Minibinder mutations against a Mycobacteriales CAAX protease

An arginine, one of four clustered on a single helix, sits at the middle of this site on a CAAX protease from Mycobacteriales. The binder is a 72-residue minibinder. Every structure and every effect on binding described here is computed, and none is measured.

Target sequence: MTTQAPGPWVEQWLSPDRFGSYLRLAGGSRSRALALHEWNTCVNAALLHDFAHLEVGLRNMYNNALHGAHAHGDNHWTDTRSATVLFPQAARTHADLEKARRAAGGPSAPPGKIMAELTFGFWVLMTSSRNAPLIWQPHLQDAFSTGSNRQQIHSGLDELRKLRNRVAHHEPVNRSELNGSLRRMRRFTNYVAPELTSYLESTSQVPSLLAARP

Starting design: RRFTLDDLDFEKFEKMTAEELAQWRRDNQGGGPDDIDAEYEFLKRHGLDPDSPEVIAAMYRLDDIYFAQFRR

Predicted complex (target, then binder):
């Protein structure tokens, strides 16, 4: 950051509305407003790093939990012909899988590529009340922990999805919810593996950025 | 009646099973380990700042014990 107050180019870059939001937080100081914007950009980048590790871990945890759930044969659960019990044709999960299959290269797409095309929202959807009888209760509940509360798991993942979307779209992070979101993320890395929690604690830049907020 | 961080007996918790600790949290912190929002409201109701480093560290330690006891 420079020691001089930034000129009007900042409003051209960020829009008057977005920079104005930082100005209000900064008590009218243009230099501090720009520093707050820079800080938020760094926080978003650090959160994206952390989400990348969580998302891979969750995807593989779900894959392992669903391994034996398909209807018959050697086909993977991502093959909607084999898993019609889990993903009825009218269900949104079925539609999301077909979209992911098309993006992964069509009927011959390998399961790993199909799973890589599924969004965080798909993993949230599978914990919904609508999917409880066919997916959560028989296959996912014990992957999180024995006797896990579906509604609370779903709510936690949905809050993480909302934060993940804000980060991916370069939106400002809601500071009033950030510590709660970090606790929630830590909870879900623990469901994947306590070692993942330790790994994220050793590699995440989020704690040092929070301590250095302008 | 007011909860404080001194009510957290970590030596006792380390001897509990994951189910026993989850039940202790339901009975003594307003909700089970899956319900972070209930925990936040409980902490605030008792005058504890859920965003303070010492409260965060205590809750992280409780979570770590829970997940360690869940594993075999």
């Amino acid at each position: 950051m420079t020691t001089q107050a930034p000129g009007p180019w900042v409003e051209q870059w960020l829009s008057p509305d977005r920079f104005g939001s930082y100005l209000r937080l900064a008590g009218g100081s243009r230099s501090r407003a720009l520093a707050l914007h820079e800080w938020n950009t760094c926080v978003n980048a650090a959160l994206l790093h952390d989400f990348a590790h969580l998302e891979v871990g969750l995807r593989n945890m779900y894959n392992n939990a669903l391994h034996g759930a398909h209807a018959h044969g050697d086909n993977h659960w991502t093959d909607t012909r084999s898993a019609t019990v889990l993903f009825p044709q009218a269900a949104r999960t079925h539609a999301d899988l077909e979209k992911a299959r098309r993006a992964a290269g069509g009927p011959s797409a390998p399961p790993g590529k199909i799973m890589a095309e599924l969004t965080f929202g798909f993993w949230v959807l599978m914990t919904s009340s609508r999917n409880a009888p066919l997916i959560w209760q028989p296959h996912l509940q014990d992957a999180f922990s024995t006797g896990s509360n579906r509604q609370q798991i779903h709510s936690g993942l949905d809050e993480l999805r909302k934060l993940r979307n804000r980060v991916a779209h370069h939106e400002p992070v809601n500071r009033s919810e950030l510590n709660g979101s970090l606790r929630r993320m830590r909870r879900f890395t623990n469901y994947v593996a306590p070692e993942l929690t330790s790994y994220l604690e050793s590699t995440s830049q989020v704690p040092s950025l929070l301590a250095a907020r302008p | 009646r007011r909860f404080t961080l001194d009510d957290l007996d970590f030596e006792k918790f380390e001897k509990m099973t994951a189910e026993e600790l989850a039940q202790w949290r339901r009975d003594n912190q307003g909700g089970g380990p899956d319900d972070i929002d209930a925990e936040y409201e409980f902490l605030k109701r008792h005058g504890l700042d859920p965003d303070s480093p010492e409260v965060i560290a205590a809750m992280y330690r409780l979570d770590d014990i829970y997940f360690a006891q869940f594993r075999r």

The target's cluster comprises Arg183, Arg184, Arg186 and Arg187. The binder faces the site mainly with helices 3 and 4 and the loops leading into them. Each step mutates the baseline, meaning the best design so far, and is compared with it.

Step 1. D63W, in binder helix 4, ranks far lower. The aspartate forms salt bridges with target Arg183 and Arg187, whereas the tryptophan variant cannot be placed reliably on the target. A bulky, uncharged ring probably fits poorly among these arginines. The starting design remains the baseline.

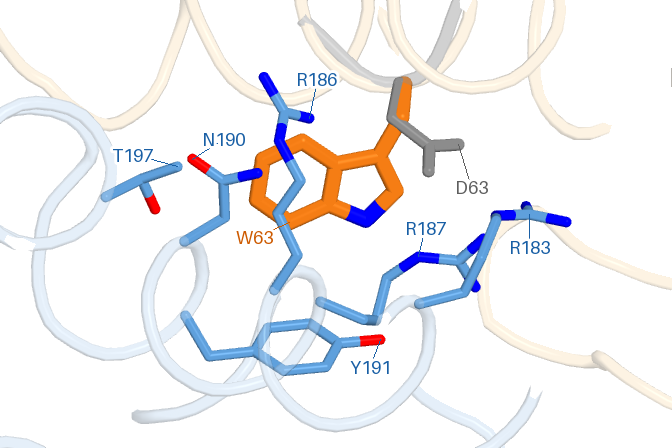
D63W laid onto the earlier design's pose, with the old side chain gray, the new one orange and target residues, including Arg183, Arg186 and Arg187, blue. The close-ups each come from a single predicted structure, whose polar contacts are dashed; the text follows the consensus of the predictions, so the two can differ.

Step 2. D63L + F70L, both in helix 4, leaves predicted affinity about the same and is not kept. Binder Leu63 gives up the salt bridges and rests against target Arg186 and Arg187. Binder Leu70 only grazes target Ser145, where phenylalanine covered Ser145 and Thr146. New hydrogen bonds from binder Pro50 and Asp51 may help offset the losses.

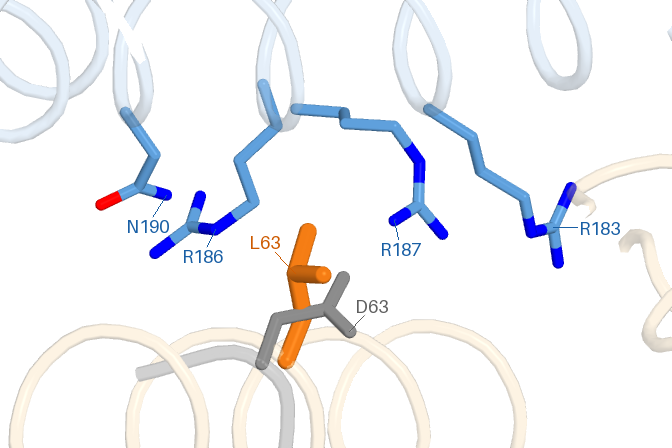
D63L beside target Arg183, Arg186, Arg187 and Asn190.

Step 3. With Y60R in helix 4, predicted affinity decreases. The tyrosine lies against target Arg183 and Arg186. The arginine reaches a salt bridge with target Glu201 but leaves Arg183 and brings positive charge close to Arg186, which may outweigh the gain. Binder Tyr60 stays.

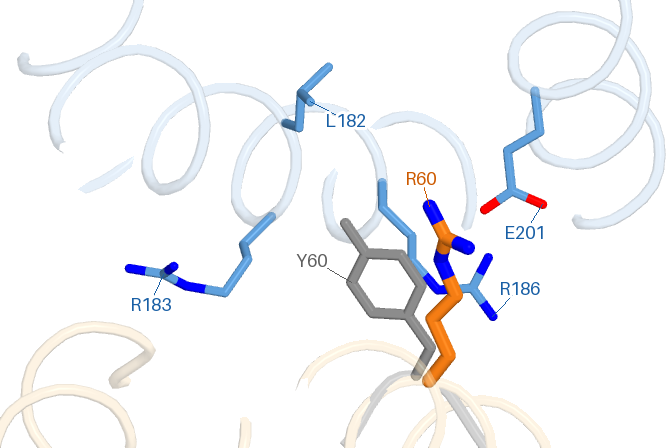
Y60R with target Leu182, Arg183, Arg186 and Glu201.

Step 4. D63Q is predicted to bind more weakly and is dropped. Glutamine trades the aspartate's salt bridges for hydrogen bonds to target Arg186 and Asn190 and contact with Arg187. These neutral polar contacts apparently do not make up for the lost charge pairing.

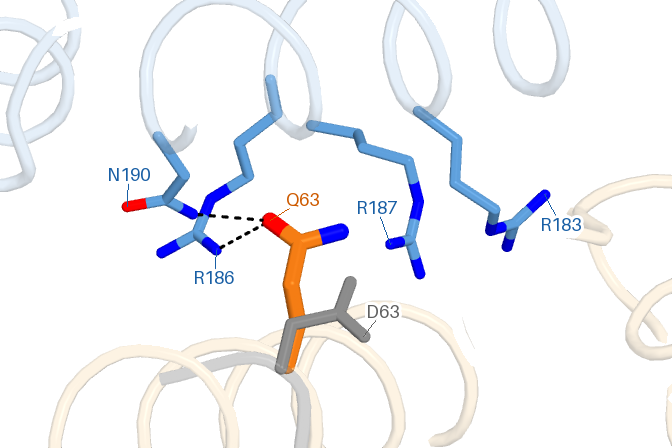
D63Q among target Arg183, Arg186, Arg187 and Asn190.

Step 5. D64P, in helix 4, makes the design much less likely to bind, by the model. The aspartate pairs with target Arg186, and no dependable binding arrangement emerges for the variant. Proline removes the charge and may also distort the helix. The baseline is unchanged.

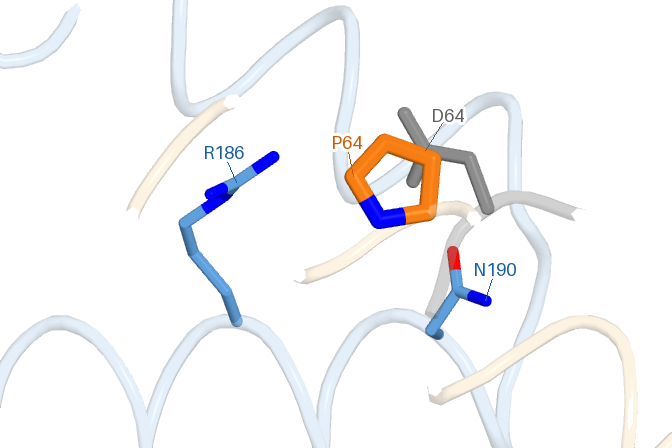
D64P near target Arg186 and Asn190.

Step 6. Under F67N, also in helix 4, predicted affinity decreases sharply. The phenylalanine nestles against target Arg187, Asn190 and Tyr191, while the asparagine variant has no trustworthy modelled complex. A small amide presumably cannot replace the ring's broad nonpolar surface, and binder Phe67 is retained.

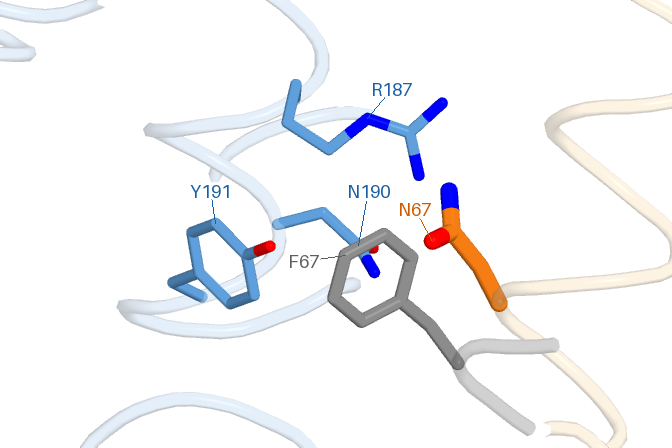
F67N facing target Arg187, Asn190 and Tyr191.

Step 7. D64I ranks far lower and is discarded. As with proline, the binder's placement becomes uncertain. Isoleucine is much easier for a helix to accommodate, so the shared loss of the salt bridge to target Arg186 is a likelier explanation than helix distortion alone.

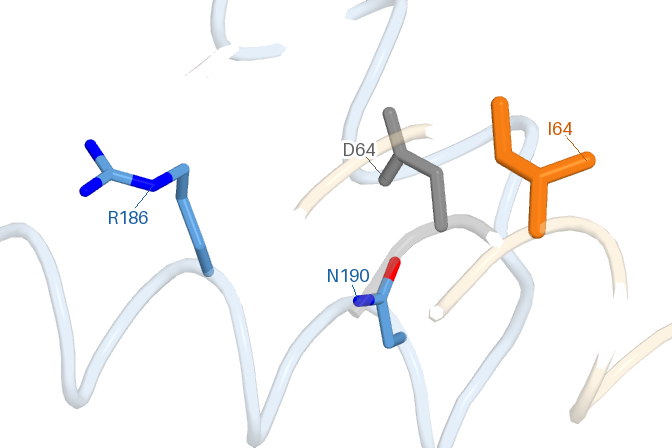
D64I next to target Arg186 and Asn190.

Step 8. F67D is expected to reduce affinity, so the baseline holds. The aspartate forms a salt bridge with target Arg187 and a hydrogen bond with Asn190, but loses the ring's contact with Tyr191. Binder Pro33 and Asp34 also lose hydrogen bonds. Charge pairing may explain why the cost is smaller than with asparagine.

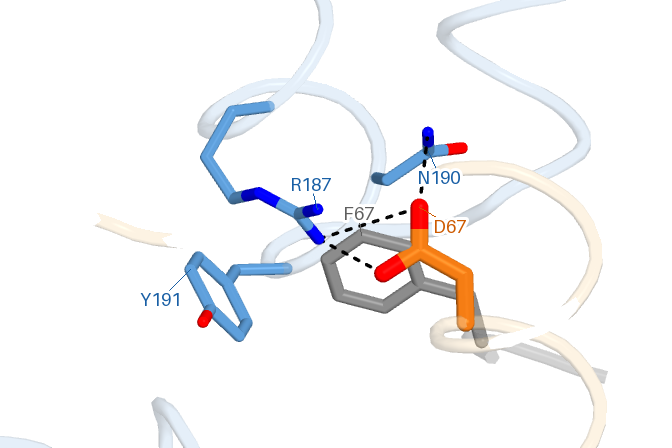
F67D with target Arg187, Asn190 and Tyr191.

Step 9. G32D, in the loop before helix 3, is predicted to bind more tightly. Glycine has no lasting contact, whereas the aspartate touches and hydrogen-bonds to target Asn149. Binder Asp34 also settles against that residue. The added grip seems to outweigh losses elsewhere, including the salt bridge from binder Glu39 to target Arg183. This variant becomes the baseline.

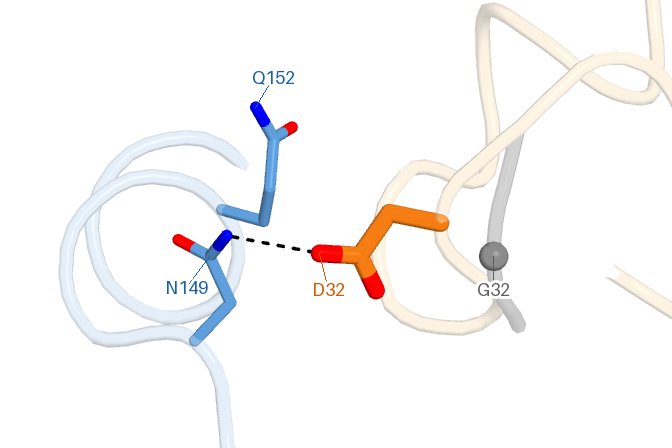
G32D beside target Asn149 and Gln152.

Step 10. D32H + F67M ranks lower and is not adopted. Histidine still touches target Asn149 but lacks the hydrogen bond, and binder Asp34 loses its hold there. Methionine meets target Arg187, Asn190 and Tyr191, as phenylalanine does. The loosened loop is a plausible cause, though the two mutations cannot be separated.

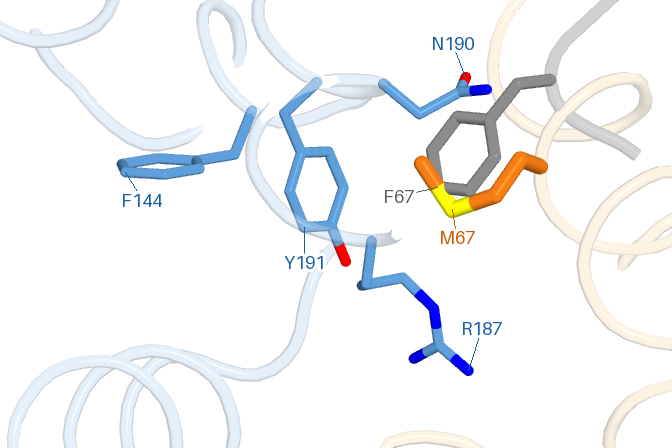
F67M among target Phe144, Arg187, Asn190 and Tyr191.

Step 11. P50A, in the loop before helix 4, ranks about level with the baseline. Either residue hydrogen-bonds to target Arg183 through its backbone, which may be why the side chain matters little. Binder Pro50 stays.

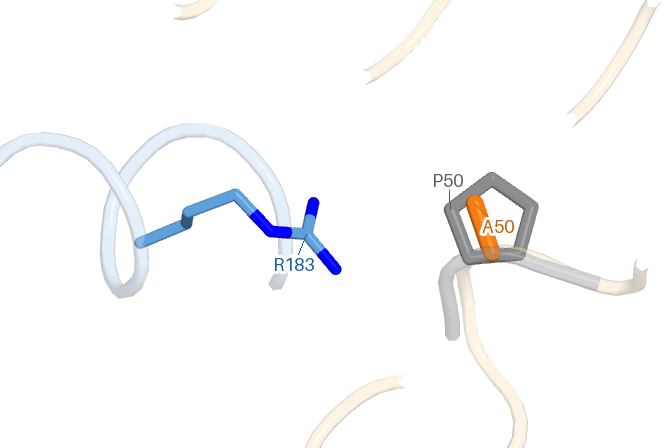
P50A next to target Arg183.

Step 12. With Y40Q in helix 3, the design is less likely to bind, by the model. The tyrosine leans on target Arg183, while glutamine only brushes Gly180. The hydrogen bond from binder Pro50 to target Arg183 also disappears. Reduced packing is the probable cost, and the mutation is dropped.

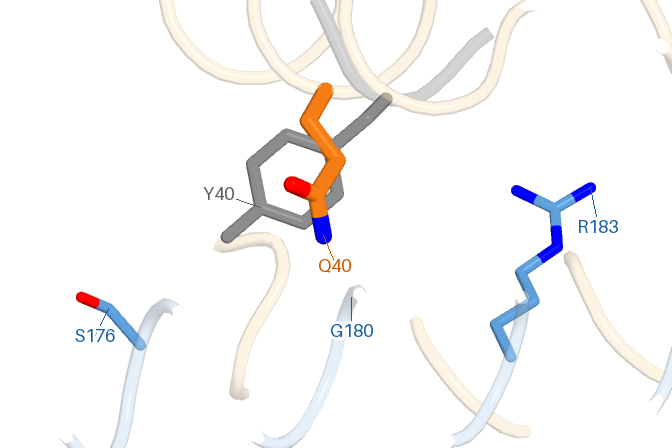
Y40Q near target Ser176, Gly180 and Arg183.

Step 13. F67V is predicted to bind much more weakly. Valine keeps contact with target Asn190 and Tyr191 but no longer reaches Arg187. Being nonpolar appears insufficient here, as valine is short and its branching suits a helix poorly. The baseline keeps its phenylalanine.

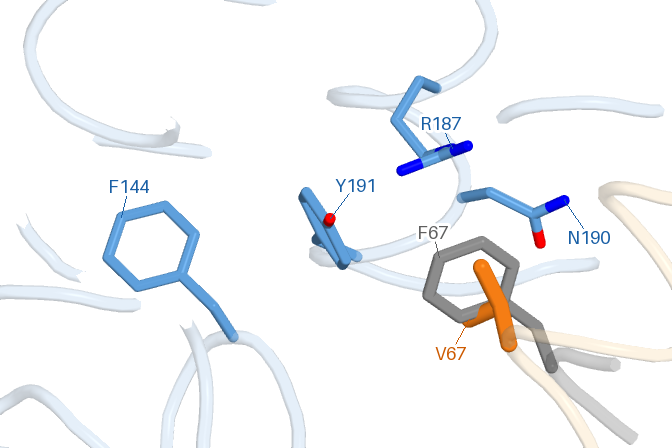
F67V facing target Phe144, Arg187, Asn190 and Tyr191.

Step 14. For D35Y, in the loop before helix 3, predicted affinity decreases. Tyrosine touches target Gln152 as the aspartate does, but binder Asp32 and Asp34 lose their hydrogen bonds to target Asn149. The larger side chain may displace the loop, and it is not carried forward.

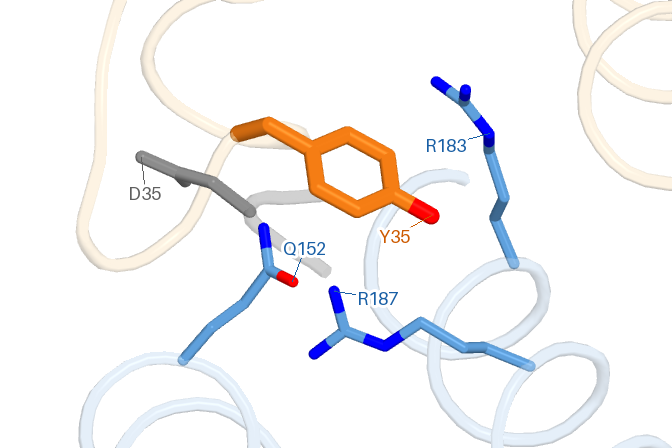
D35Y with target Gln152, Arg183 and Arg187.

Step 15. P33E, in the same loop, is expected to reduce affinity greatly and is set aside. The backbone hydrogen bond to target Arg187 survives, although those from binder Asp32 and Pro50 to the target are lost. These contacts hardly explain so large a drop. Proline's rigidity may help shape the loop.

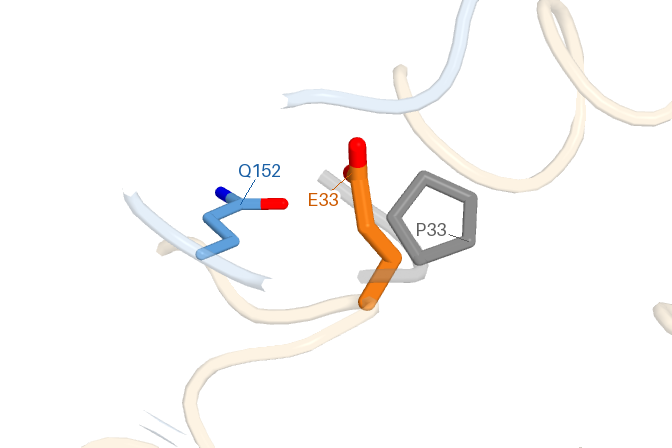
P33E near target Gln152.

Step 16. With D35N, predicted affinity increases. Asparagine keeps the aspartate's contact with target Gln152 and adds a hydrogen bond to it, with no other contact changing. An amide of nearly the same size can both donate and accept hydrogen bonds, which likely suits a glutamine partner. D35N joins G32D in the baseline.

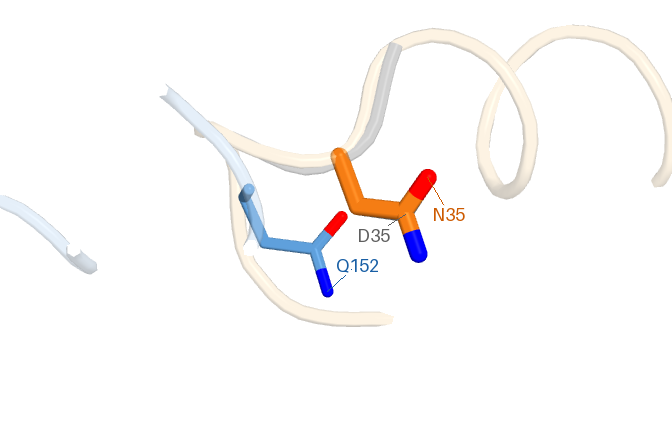
D35N beside target Gln152.

Step 17. D51G + Y60Q ranks far lower, leaving the baseline as it is. Binder Asp51, in the loop before helix 4, rests on target Asn179, and binder Tyr60 on target Arg183 and Arg186. With both replaced, no convincing complex emerges. Lost packing or a more flexible loop could be responsible, and neither mutation is tested alone.

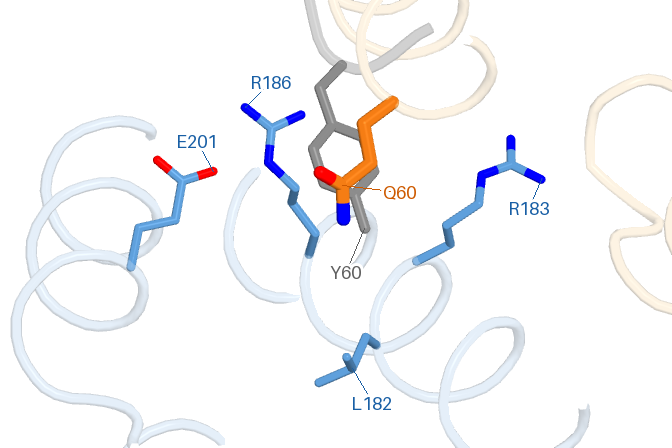
Y60Q with target Leu182, Arg183, Arg186 and Glu201.

Step 18. I36V + Y40R, both in helix 3, is expected to enhance affinity and becomes the baseline. Valine keeps contact with target Arg183 and Arg184 and exchanges Arg187 for Gly180. Binder Arg40 lies against target Gly180, where the tyrosine met Arg183. The nearby loop changes partners: binder Asp34 gains a salt bridge to target Arg187, binder Pro33 loses its hydrogen bond there, and binder Asp32 moves from target Asn149 to Gln152. A closer fit over the small glycine may explain the gain, but neither mutation can be credited alone.

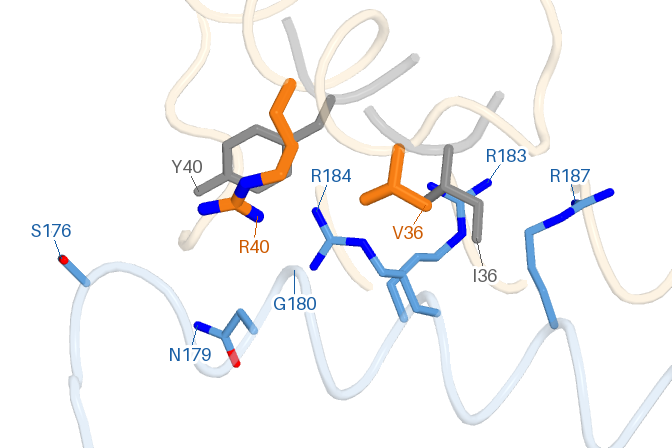
I36V + Y40R around target Gly180, Arg183, Arg184 and Arg187.

The best design overall carries G32D + D35N + I36V + Y40R. It ranks far higher than the start, and its interface is predicted with confidence.

Final design: RRFTLDDLDFEKFEKMTAEELAQWRRDNQGGDPDNVDAEREFLKRHGLDPDSPEVIAAMYRLDDIYFAQFRR

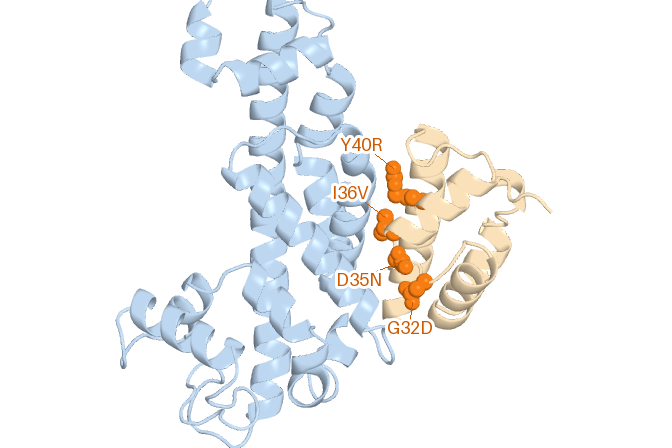
The whole final complex, with the target pale blue, the binder pale orange and the side chains that differ from the start as orange spheres.

The predictions favor a binder that meets the target's arginines with both negative charge and broad packing surfaces. Binder Asp34, Asp37, Glu39, Asp63 and Asp64 supply the salt bridges. Position 64 appears to need its acid, and position 63 does better with aspartate than with glutamine or tryptophan, although leucine is tolerated alongside F70L. Aromatic rings are preferred at binder position 60, over target Arg183 and Arg186, and at binder position 67, against target Arg187, Asn190 and Tyr191.

Near target Asn149 and Gln152, the predictions favor compact polar side chains, namely aspartate at binder position 32 and asparagine at 35, with proline kept at 33. Over target Gly180, they favor binder Val36 and Arg40 as a pair. In the binder, they argue against bulky rings at 35 or 63, arginine at 60, glutamine at 40, proline or isoleucine at 64, and short side chains at 67.